The target is an HNH nuclease domain-containing protein.

Target sequence: MNTQAAMVELLRAGHSDKAIARQLHTHRRKVREARLHIGLAPHRPGPAPSTPEDVFWRRTQPTDDGHLLWPGPGRQLRGGDNKVSVYRVAFRIGTGREPEGIVTNGCGRAGCVHPSHVEDQPMRQQYKAIFGGVTA

Starting binder sequence: SPYERQFMLLASVFRRAKREDLSKAQLERFLKELKTQLRLVKKYLGDKKMIRELEEMIKYVEEKIAAQ

In silico complex, binder last:
């Protein structure tokens, strides 16, 4: 991994320009310029802001029967400066891709946001195409 | 590519299918779809990771059918 790639990783991880410059044996000015180039705000003192994924895992509550409930209120969660649908966060965690259309749970349990239970529109369509016309 | 998209959809459907009590007929239809996708990925993409994942899904579904 080259020094520029390492710098971007450390910046995205929330380290200060001073800490990054010390670790990579480079000038704080170069780190500050890289921060500005990738569009990051100046480093804030204190703990790094929680990502949506951090909030998701912290707030969700597993059930004994294999579901993962979002306690609310509502269906939004705040990760850093943004509010985002908890269902969409669950979908990204479960699939590694951005959802297309509305994300719903496919398990039928009210409030479940388990990453393995949520579905986007193409998945619902594909599931129906494969299974919806076949009976025992 | 359309082959990568279909792979991703089938992988997502597989995760749901593992939670379901599917009939033998449903499992056999899904197996056909998986085998078709494996052939296309081998022919047009050659992506070894996708091939391995498809083979694992196929094995799982075959074992579920045999358990019926």
């Amino acid at each position: 991994m080259n020094t520029q790639a390492a710098m971007v990783e450390l910046l995205r991880a929330g380290h200060s320009d001073k800490a990054i410059a010390r670790q990579l044996h480079t000038h704080r000015r170069k780190v500050r310029e890289a921060r500005l180039h990738i569009g990051l705000a100046p480093h804030r003192p204190g703990p790094a802001p929680s990502t949506p994924e951090d909030v998701f895992w912290r707030r969700t509550q597993p059930t004994d029967d294999g579901h993962l409930l979002w306690p609310g209120p509502g269906r939004q969660l705040r990760g850093g400066d943004n509010k985002v649908s908890v269902y969409r966060v669950a979908f990204r965690i479960g699939t590694g891709r951005e959802p297309e259309g509305i994300v719903t749970n496919g398990c039928g349990r009210a409030g479940c946001v388990h990453p393995s239970h949520v579905e986007d529109q193409p998945m619902r369509q594909q599931y129906k195409a494969i299974f919806g016309g076949v009976t025992a | 590519s359309p082959y990568e998209r279909q792979f991703m959809l089938l992988a997502s459907v597989f995760r749901r299918a593992k939670r379901e009590d599917l009939s033998k007929a449903q499992l056999e239809r899904f197996l056909k779809e998986l085998k078709t996708q494996l052939r296309l990925v081998k022919k047009y993409l050659g992506d070894k990771k996708m091939i391995r994942e498809l083979e694992e899904m196929i094995k799982y579904v075959e074992e579920k059918i045999a358990a019926q």

All structures and changes in binding described here are computed predictions, not laboratory measurements.

The first candidate makes the substitution V13I in the starting design, which serves as the template until something betters it. Val13, in the binder's first helix, rests against target Gln126, Tyr127 and Phe131. This binder is predicted to bind more weakly than the template. Isoleucine keeps the same partners, so the contacts do not explain the loss, though its extra carbon may crowd a snug site.

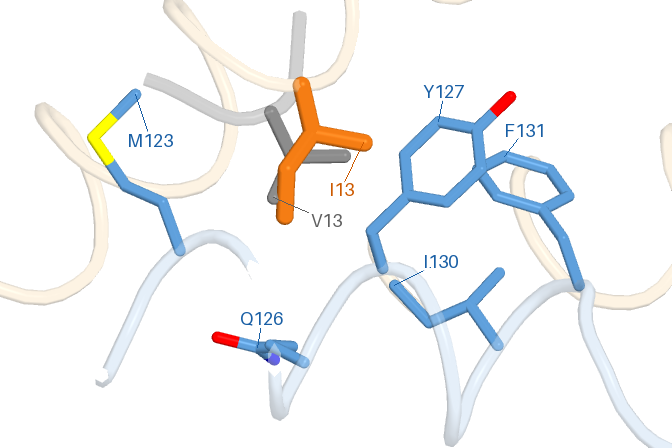
V13I is shown near target Gln126, Tyr127 and Phe131, with the old side chain gray, the new one orange and target residues blue. Here and below, any dashes link polar atoms that lie close in one sampled model; the text goes by what most predictions agree on, which may be fewer bonds.

R16K changes a first-helix arginine that forms a salt bridge with target Glu119 and lies against Tyr127. The variant is modelled to engage the target about as strongly as the template does, and is not adopted. Lysine preserves both interactions, suggesting that either long, positively charged side chain can serve.

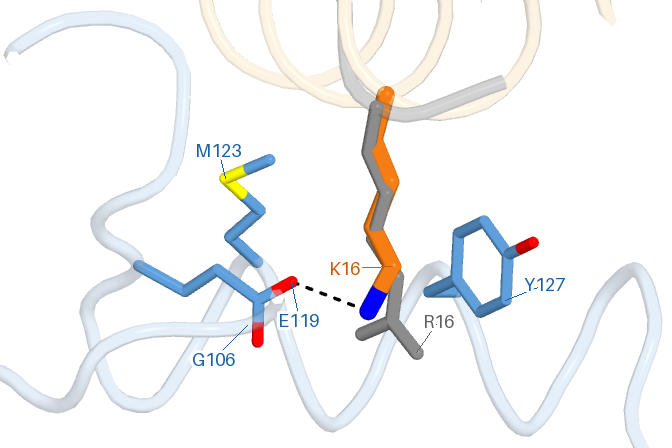
R16K is shown with target Glu119 and Tyr127.

R16Y replaces the same partner of target Glu119 with an uncharged aromatic residue. Swapped into the template, it greatly impairs predicted binding. Tyrosine meets target Tyr127, Phe131 and Val134 but leaves Glu119, while binder Ala17 loses touch with Phe131. The new hydrophobic contacts apparently cannot make up for the salt bridge.

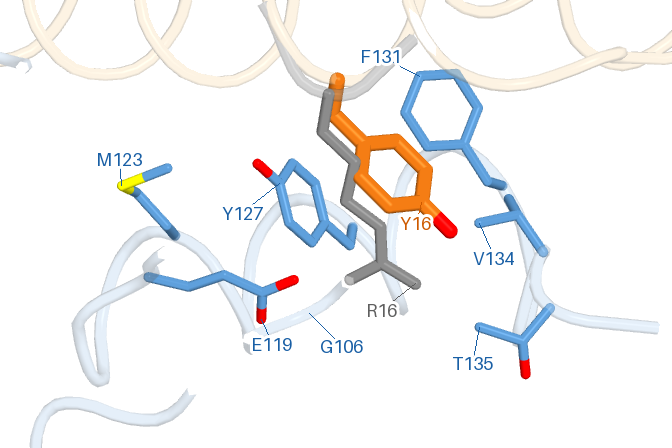
R16Y is shown with target Glu119, Tyr127, Phe131 and Val134.

L9M alters a first-helix leucine nestled against target Pro122, Met123 and Gln126. Carrying it, the binder is expected to bind worse than the template. Methionine retains only Pro122, so the branched shape of leucine probably fills this surface better than a flexible, unbranched chain.

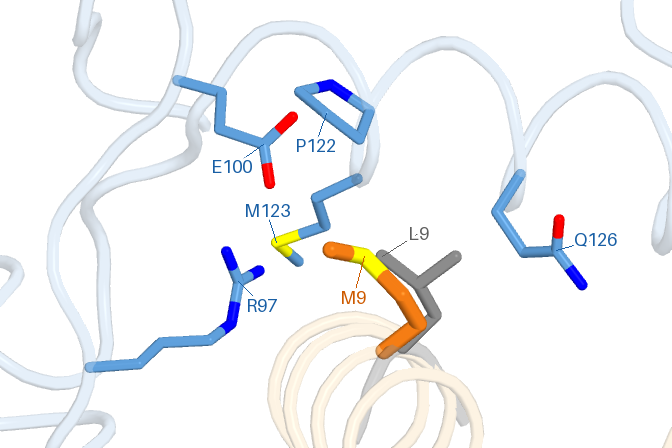
L9M is shown with target Pro122, Met123 and Gln126.

Q26I lies in the binder's second helix, where Gln26 touches target Phe131 and Val134 and hydrogen bonds to the Phe131 backbone. This variant is a much weaker predicted binder than the template. It cannot be placed reliably on the target, leaving its contacts unknown. A nonpolar, β-branched side chain may be ill suited to a site beside polar backbone atoms.

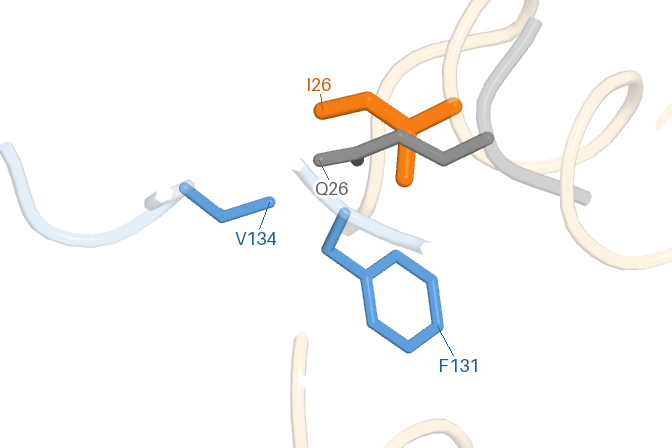
Q26I is shown with target Phe131 and Val134.

L9Q puts a polar amide where binder Leu9 meets target Pro122, Met123 and Gln126. The candidate is computed to bind more weakly than the template. Glutamine only grazes these residues. Together with the methionine result, this suggests that the position needs both the hydrophobicity and the shape of leucine.

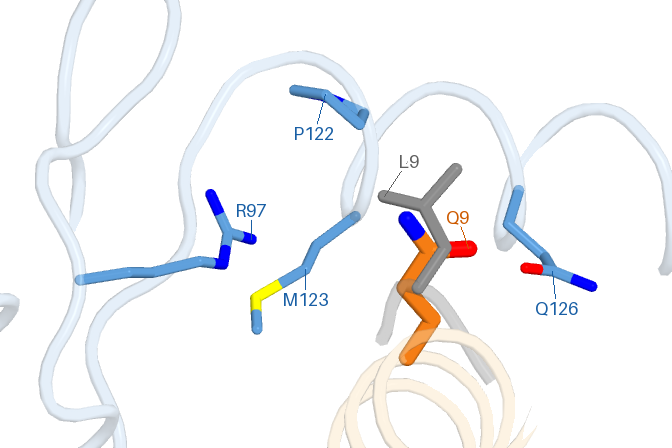
L9Q is shown with target Pro122, Met123 and Gln126.

R15L and R16H come together in the first helix. Arg15 only brushes the target around Gly94 and Ser116, whereas Arg16 holds Glu119 and Tyr127. The variant is predicted to engage the target far less strongly than the template does. Leu15 makes scant contact, and His16 hydrogen bonds to target Glu119 and the backbones of Ser116 and Val118. However, the salt bridge is gone, and binder positions 13 and 16 both lose Tyr127. These losses may outweigh the new bonds, although neither substitution can be blamed alone.

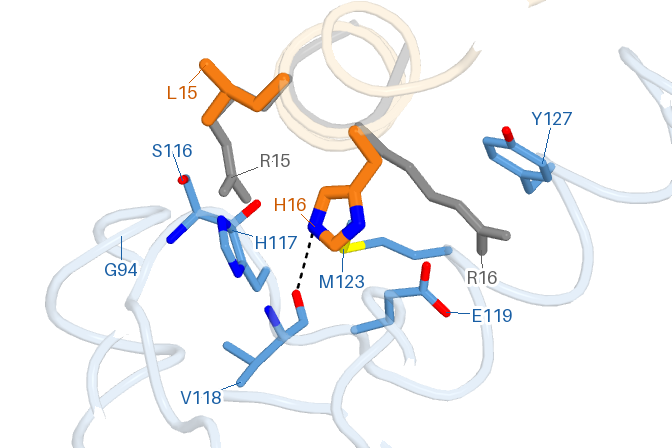
R15L and R16H are shown with target Gly94, Ser116, Val118, Glu119 and Tyr127.

The next candidate pairs Q6D with R29S. Gln6, in the first helix, skims target Gln126, and Arg29, in the second, lies against Ile130 and Val134. Placed in the template, the pair leaves predicted binding essentially unaltered and is set aside. Asp6 has no stable partner, Ser29 hydrogen bonds to the Ile130 backbone, and binder Ala17 loses target Phe131. Neither original side chain appears essential.

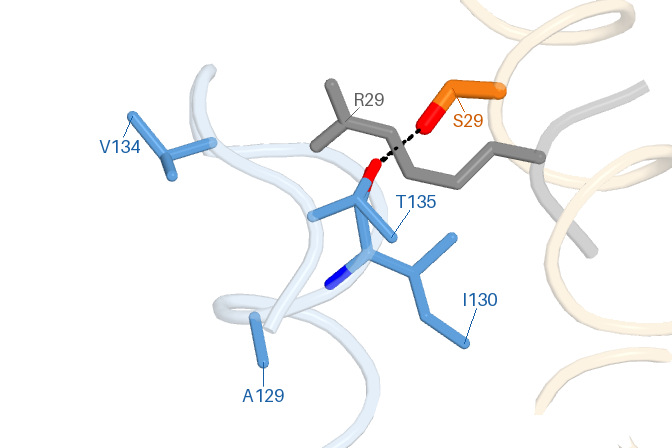
R29S is shown with target Ile130 and Val134.

Q26E substitutes a carboxylate for the binder amide that bonds to the backbone of target Phe131. With it, the binder is predicted to bind better than the template, and it becomes the new template. Glu26 still rests on Phe131 and Val134, but the hydrogen bond disappears, as does the contact of binder Ala17 with Phe131. The contacts therefore do not explain the gain. They do suggest that losing this bond would not alone account for the isoleucine result.

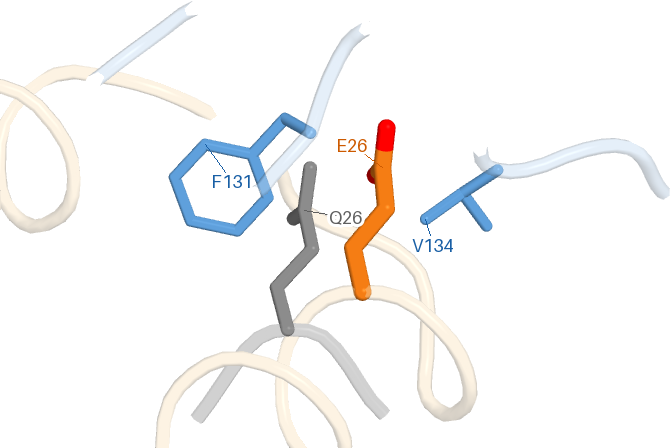
Q26E is shown with target Phe131 and Val134.

R15E and R29I remove two binder arginines. In this template, Arg15 lightly touches target Ser116 and Met123, while Arg29 contacts Ile130 and bonds to its backbone. The variant is expected to be a far weaker binder. No dependable bound arrangement emerges, so contacts offer no explanation. The sizeable drop in positive charge is one possible cause.

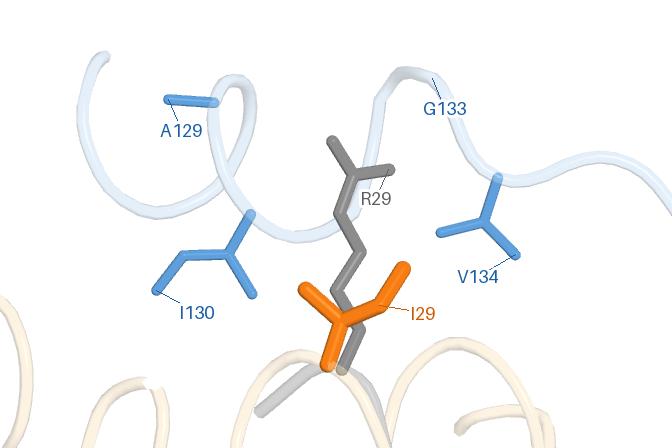
R29I, laid onto the earlier design's pose, is shown with target Ile130 and Val134.

R19K affects the end of the first helix, where Arg19 lies against the target loop residues Cys107 and His117. This binder is predicted to bind far more weakly than the template. Lysine gains a hydrogen bond to His117 but loses Cys107. Because charge is conserved, the reach or flat guanidinium group of arginine probably matters here, although the same exchange is tolerated at position 16.

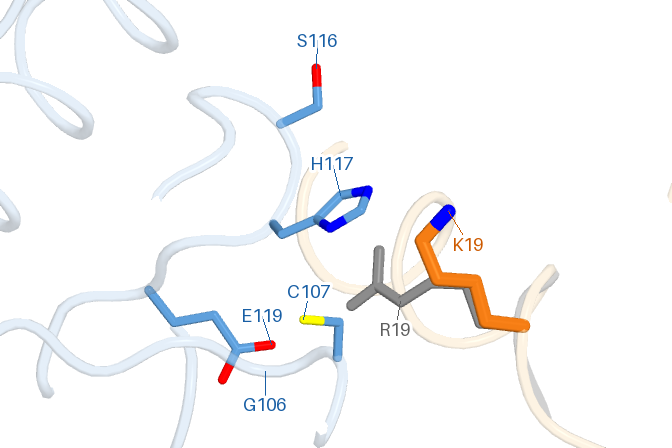
R19K is shown with target Cys107 and His117.

E33H changes a second-helix glutamate that leans on target Ile130. The variant is computed to engage the target about as strongly as the template, which stays unchanged. Histidine makes the same contact, implying that covering this nonpolar residue does not depend on a negative charge.

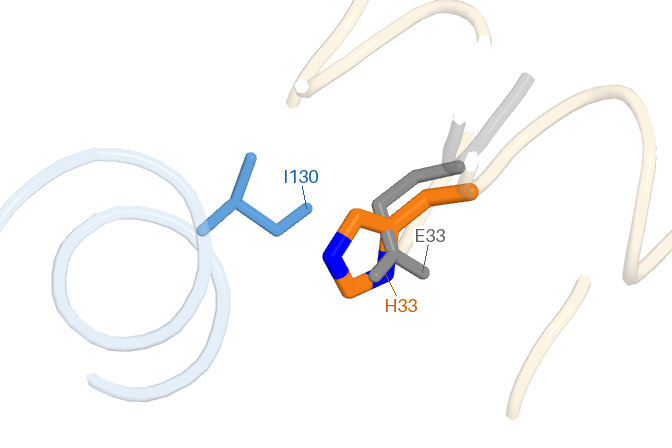
E33H is shown with target Ile130.

M8E and M50I replace two binder methionines. Met8, in the first helix, touches target Arg97, while Met50, in the third, has no lasting target contact. Swapped into the template, they boost predicted binding, and both are carried forward. Glu8 forms a salt bridge with Arg97 and also reaches target Met123, whereas Ile50 stays out of the interface. The charge pair is a plausible cause, but the substitutions are not tested separately.

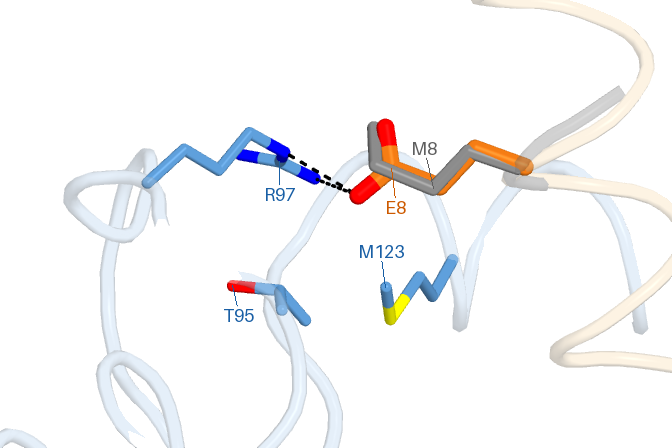
M8E is shown with target Arg97 and Met123.

L22K lies in the loop between the binder's first two helices, where Leu22 contacts target Phe131. Carrying it, the binder is modelled to bind better than the template and takes its place. Lys22 keeps Phe131 and adds packing and a hydrogen bond with target Tyr127. Binder Ala17 regains Phe131 and Glu20 meets Tyr127, although Arg15 loses packing against target Ser116, and Glu26 against Val134. Lysine probably suits the site because its hydrocarbon stem can cover aromatic rings while its amine reaches the tyrosine hydroxyl.

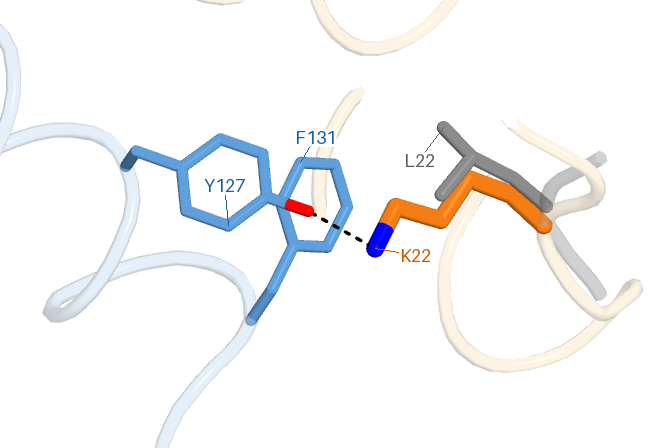
L22K is shown with target Tyr127 and Phe131.

E8F comes with Q37M. Binder Glu8 pairs with target Arg97 and touches Met123, while Gln37, in the second helix, has no regular partner. The variant is predicted to be about as effective a binder as the template and is not kept. Phe8 lies against target Thr95, Arg97 and Met123, and Met37 remains unengaged. Broader packing may compensate for the lost salt bridge.

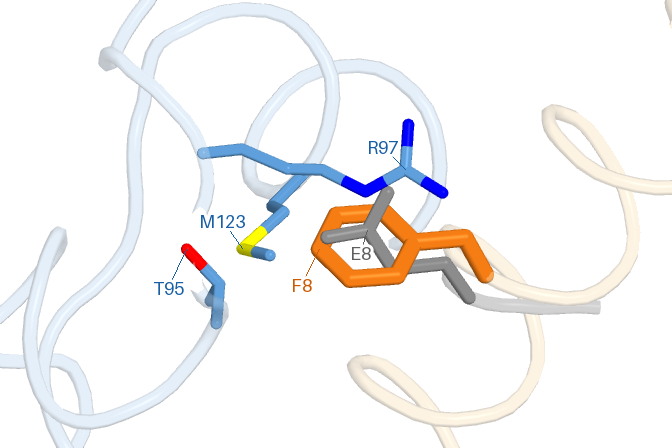
E8F is shown with target Thr95, Arg97 and Met123.

L10Y and R16M both alter the first helix, where Leu10 touches target Gln126 and Arg16 engages Glu119 and Tyr127. This binder is expected to bind far more weakly than the template. Tyr10 hydrogen bonds to Gln126 and reaches Ile130, while Met16 touches Glu119 and Tyr127 without a salt bridge. Binder Gln6 also loses its bond to Gln126, and Arg5 comes close to the like charge of target Arg97. The missing charge at position 16 fits the earlier results, though Tyr10 may contribute.

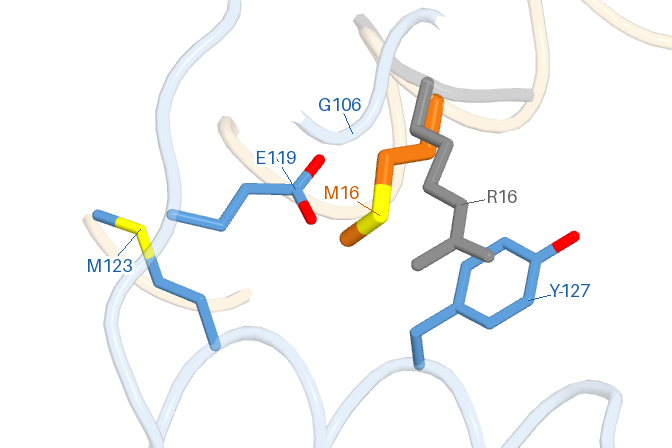
R16M is shown with target Glu119 and Tyr127.

S12L is combined with E20D. Ser12, in the first helix, sits against target Met123, and the binder's loop residue Glu20 both touches and hydrogen bonds to Tyr127. The variant is predicted to engage the target much less strongly than the template does. Leu12 contacts target Thr95 and Met123, but binder Glu8 loses Met123 and its salt bridge to Arg97. Asp20 keeps only the hydrogen bond. The bulky leucine may displace Glu8, one helical turn away, although the shortened acid could also be responsible.

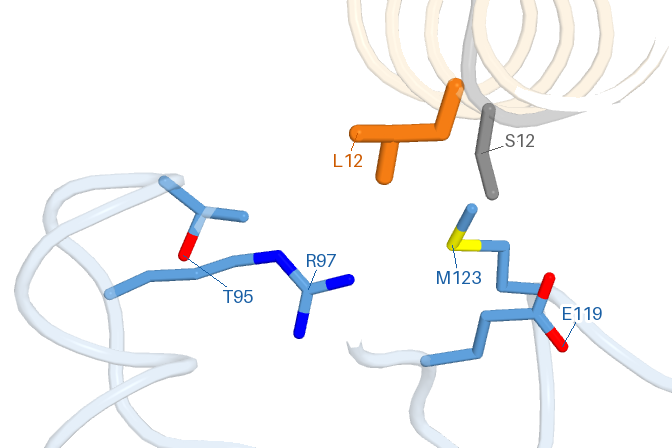
S12L is shown with target Thr95, Arg97 and Met123.

R29N and E33Q put neutral amides in the second helix, where Arg29 bonds to the backbone of target Ile130 and Glu33 rests against that residue. Introduced into the template, they do not appreciably alter predicted binding and are not retained. Both interactions persist, and binder Glu26 regains target Val134, so this pair of charges seems dispensable.

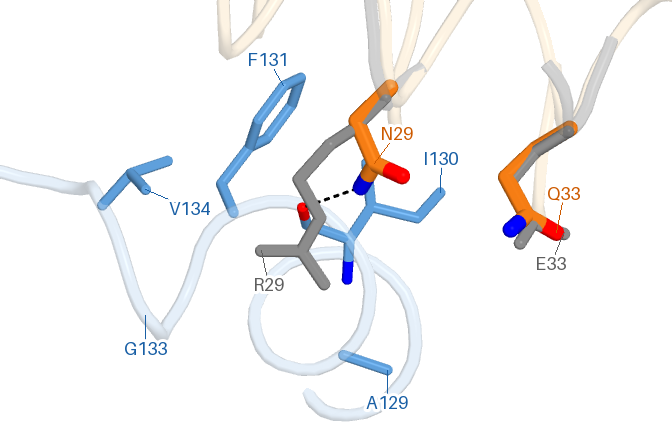
R29N and E33Q are shown with target Ile130 and Val134.

The best design overall carries M8E, L22K, Q26E and M50I. It is predicted to bind far better than the starting design, and its interface is modelled with confidence.

Final binder sequence: SPYERQFELLASVFRRAKREDKSKAELERFLKELKTQLRLVKKYLGDKKIIRELEEMIKYVEEKIAAQ

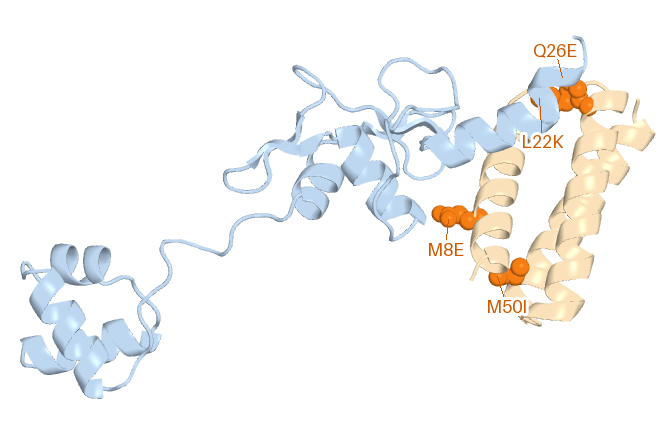
The whole final complex is shown with the target pale blue, the binder pale orange and the side chains changed by M8E, L22K, Q26E and M50I as orange spheres.

For this target, the predictions favor closely fitted hydrophobic side chains along the helical surface from Pro122 to Phe131. Binder Leu9 covers Pro122, Met123 and Gln126, Val13 sits among Gln126, Tyr127, Ile130 and Phe131, and Phe30, which is never varied, adjoins Ile130 and Phe131. Beside this core, they favor lysine at binder position 22, against target Tyr127 and Phe131, and glutamate at 26.

Toward the target's loops, they favor a positive charge at binder position 16 for Glu119, and arginine at 19 for Cys107 and His117. Binder Arg5, also never varied, pairs with target Glu100. Position 8 appears to accept either an acid or an aromatic ring beside target Arg97, and positions 29 and 33 tolerate several polar residues.

The predictions argue against uncharged residues at binder position 16, lysine at 19, isoleucine at 13 or 26, and methionine or glutamine at 9. They also disfavor S12L with E20D and R15E with R29I, each tested only as a pair. Throughout, they tend to reward preserving fit and key charge pairing over simply adding contacts.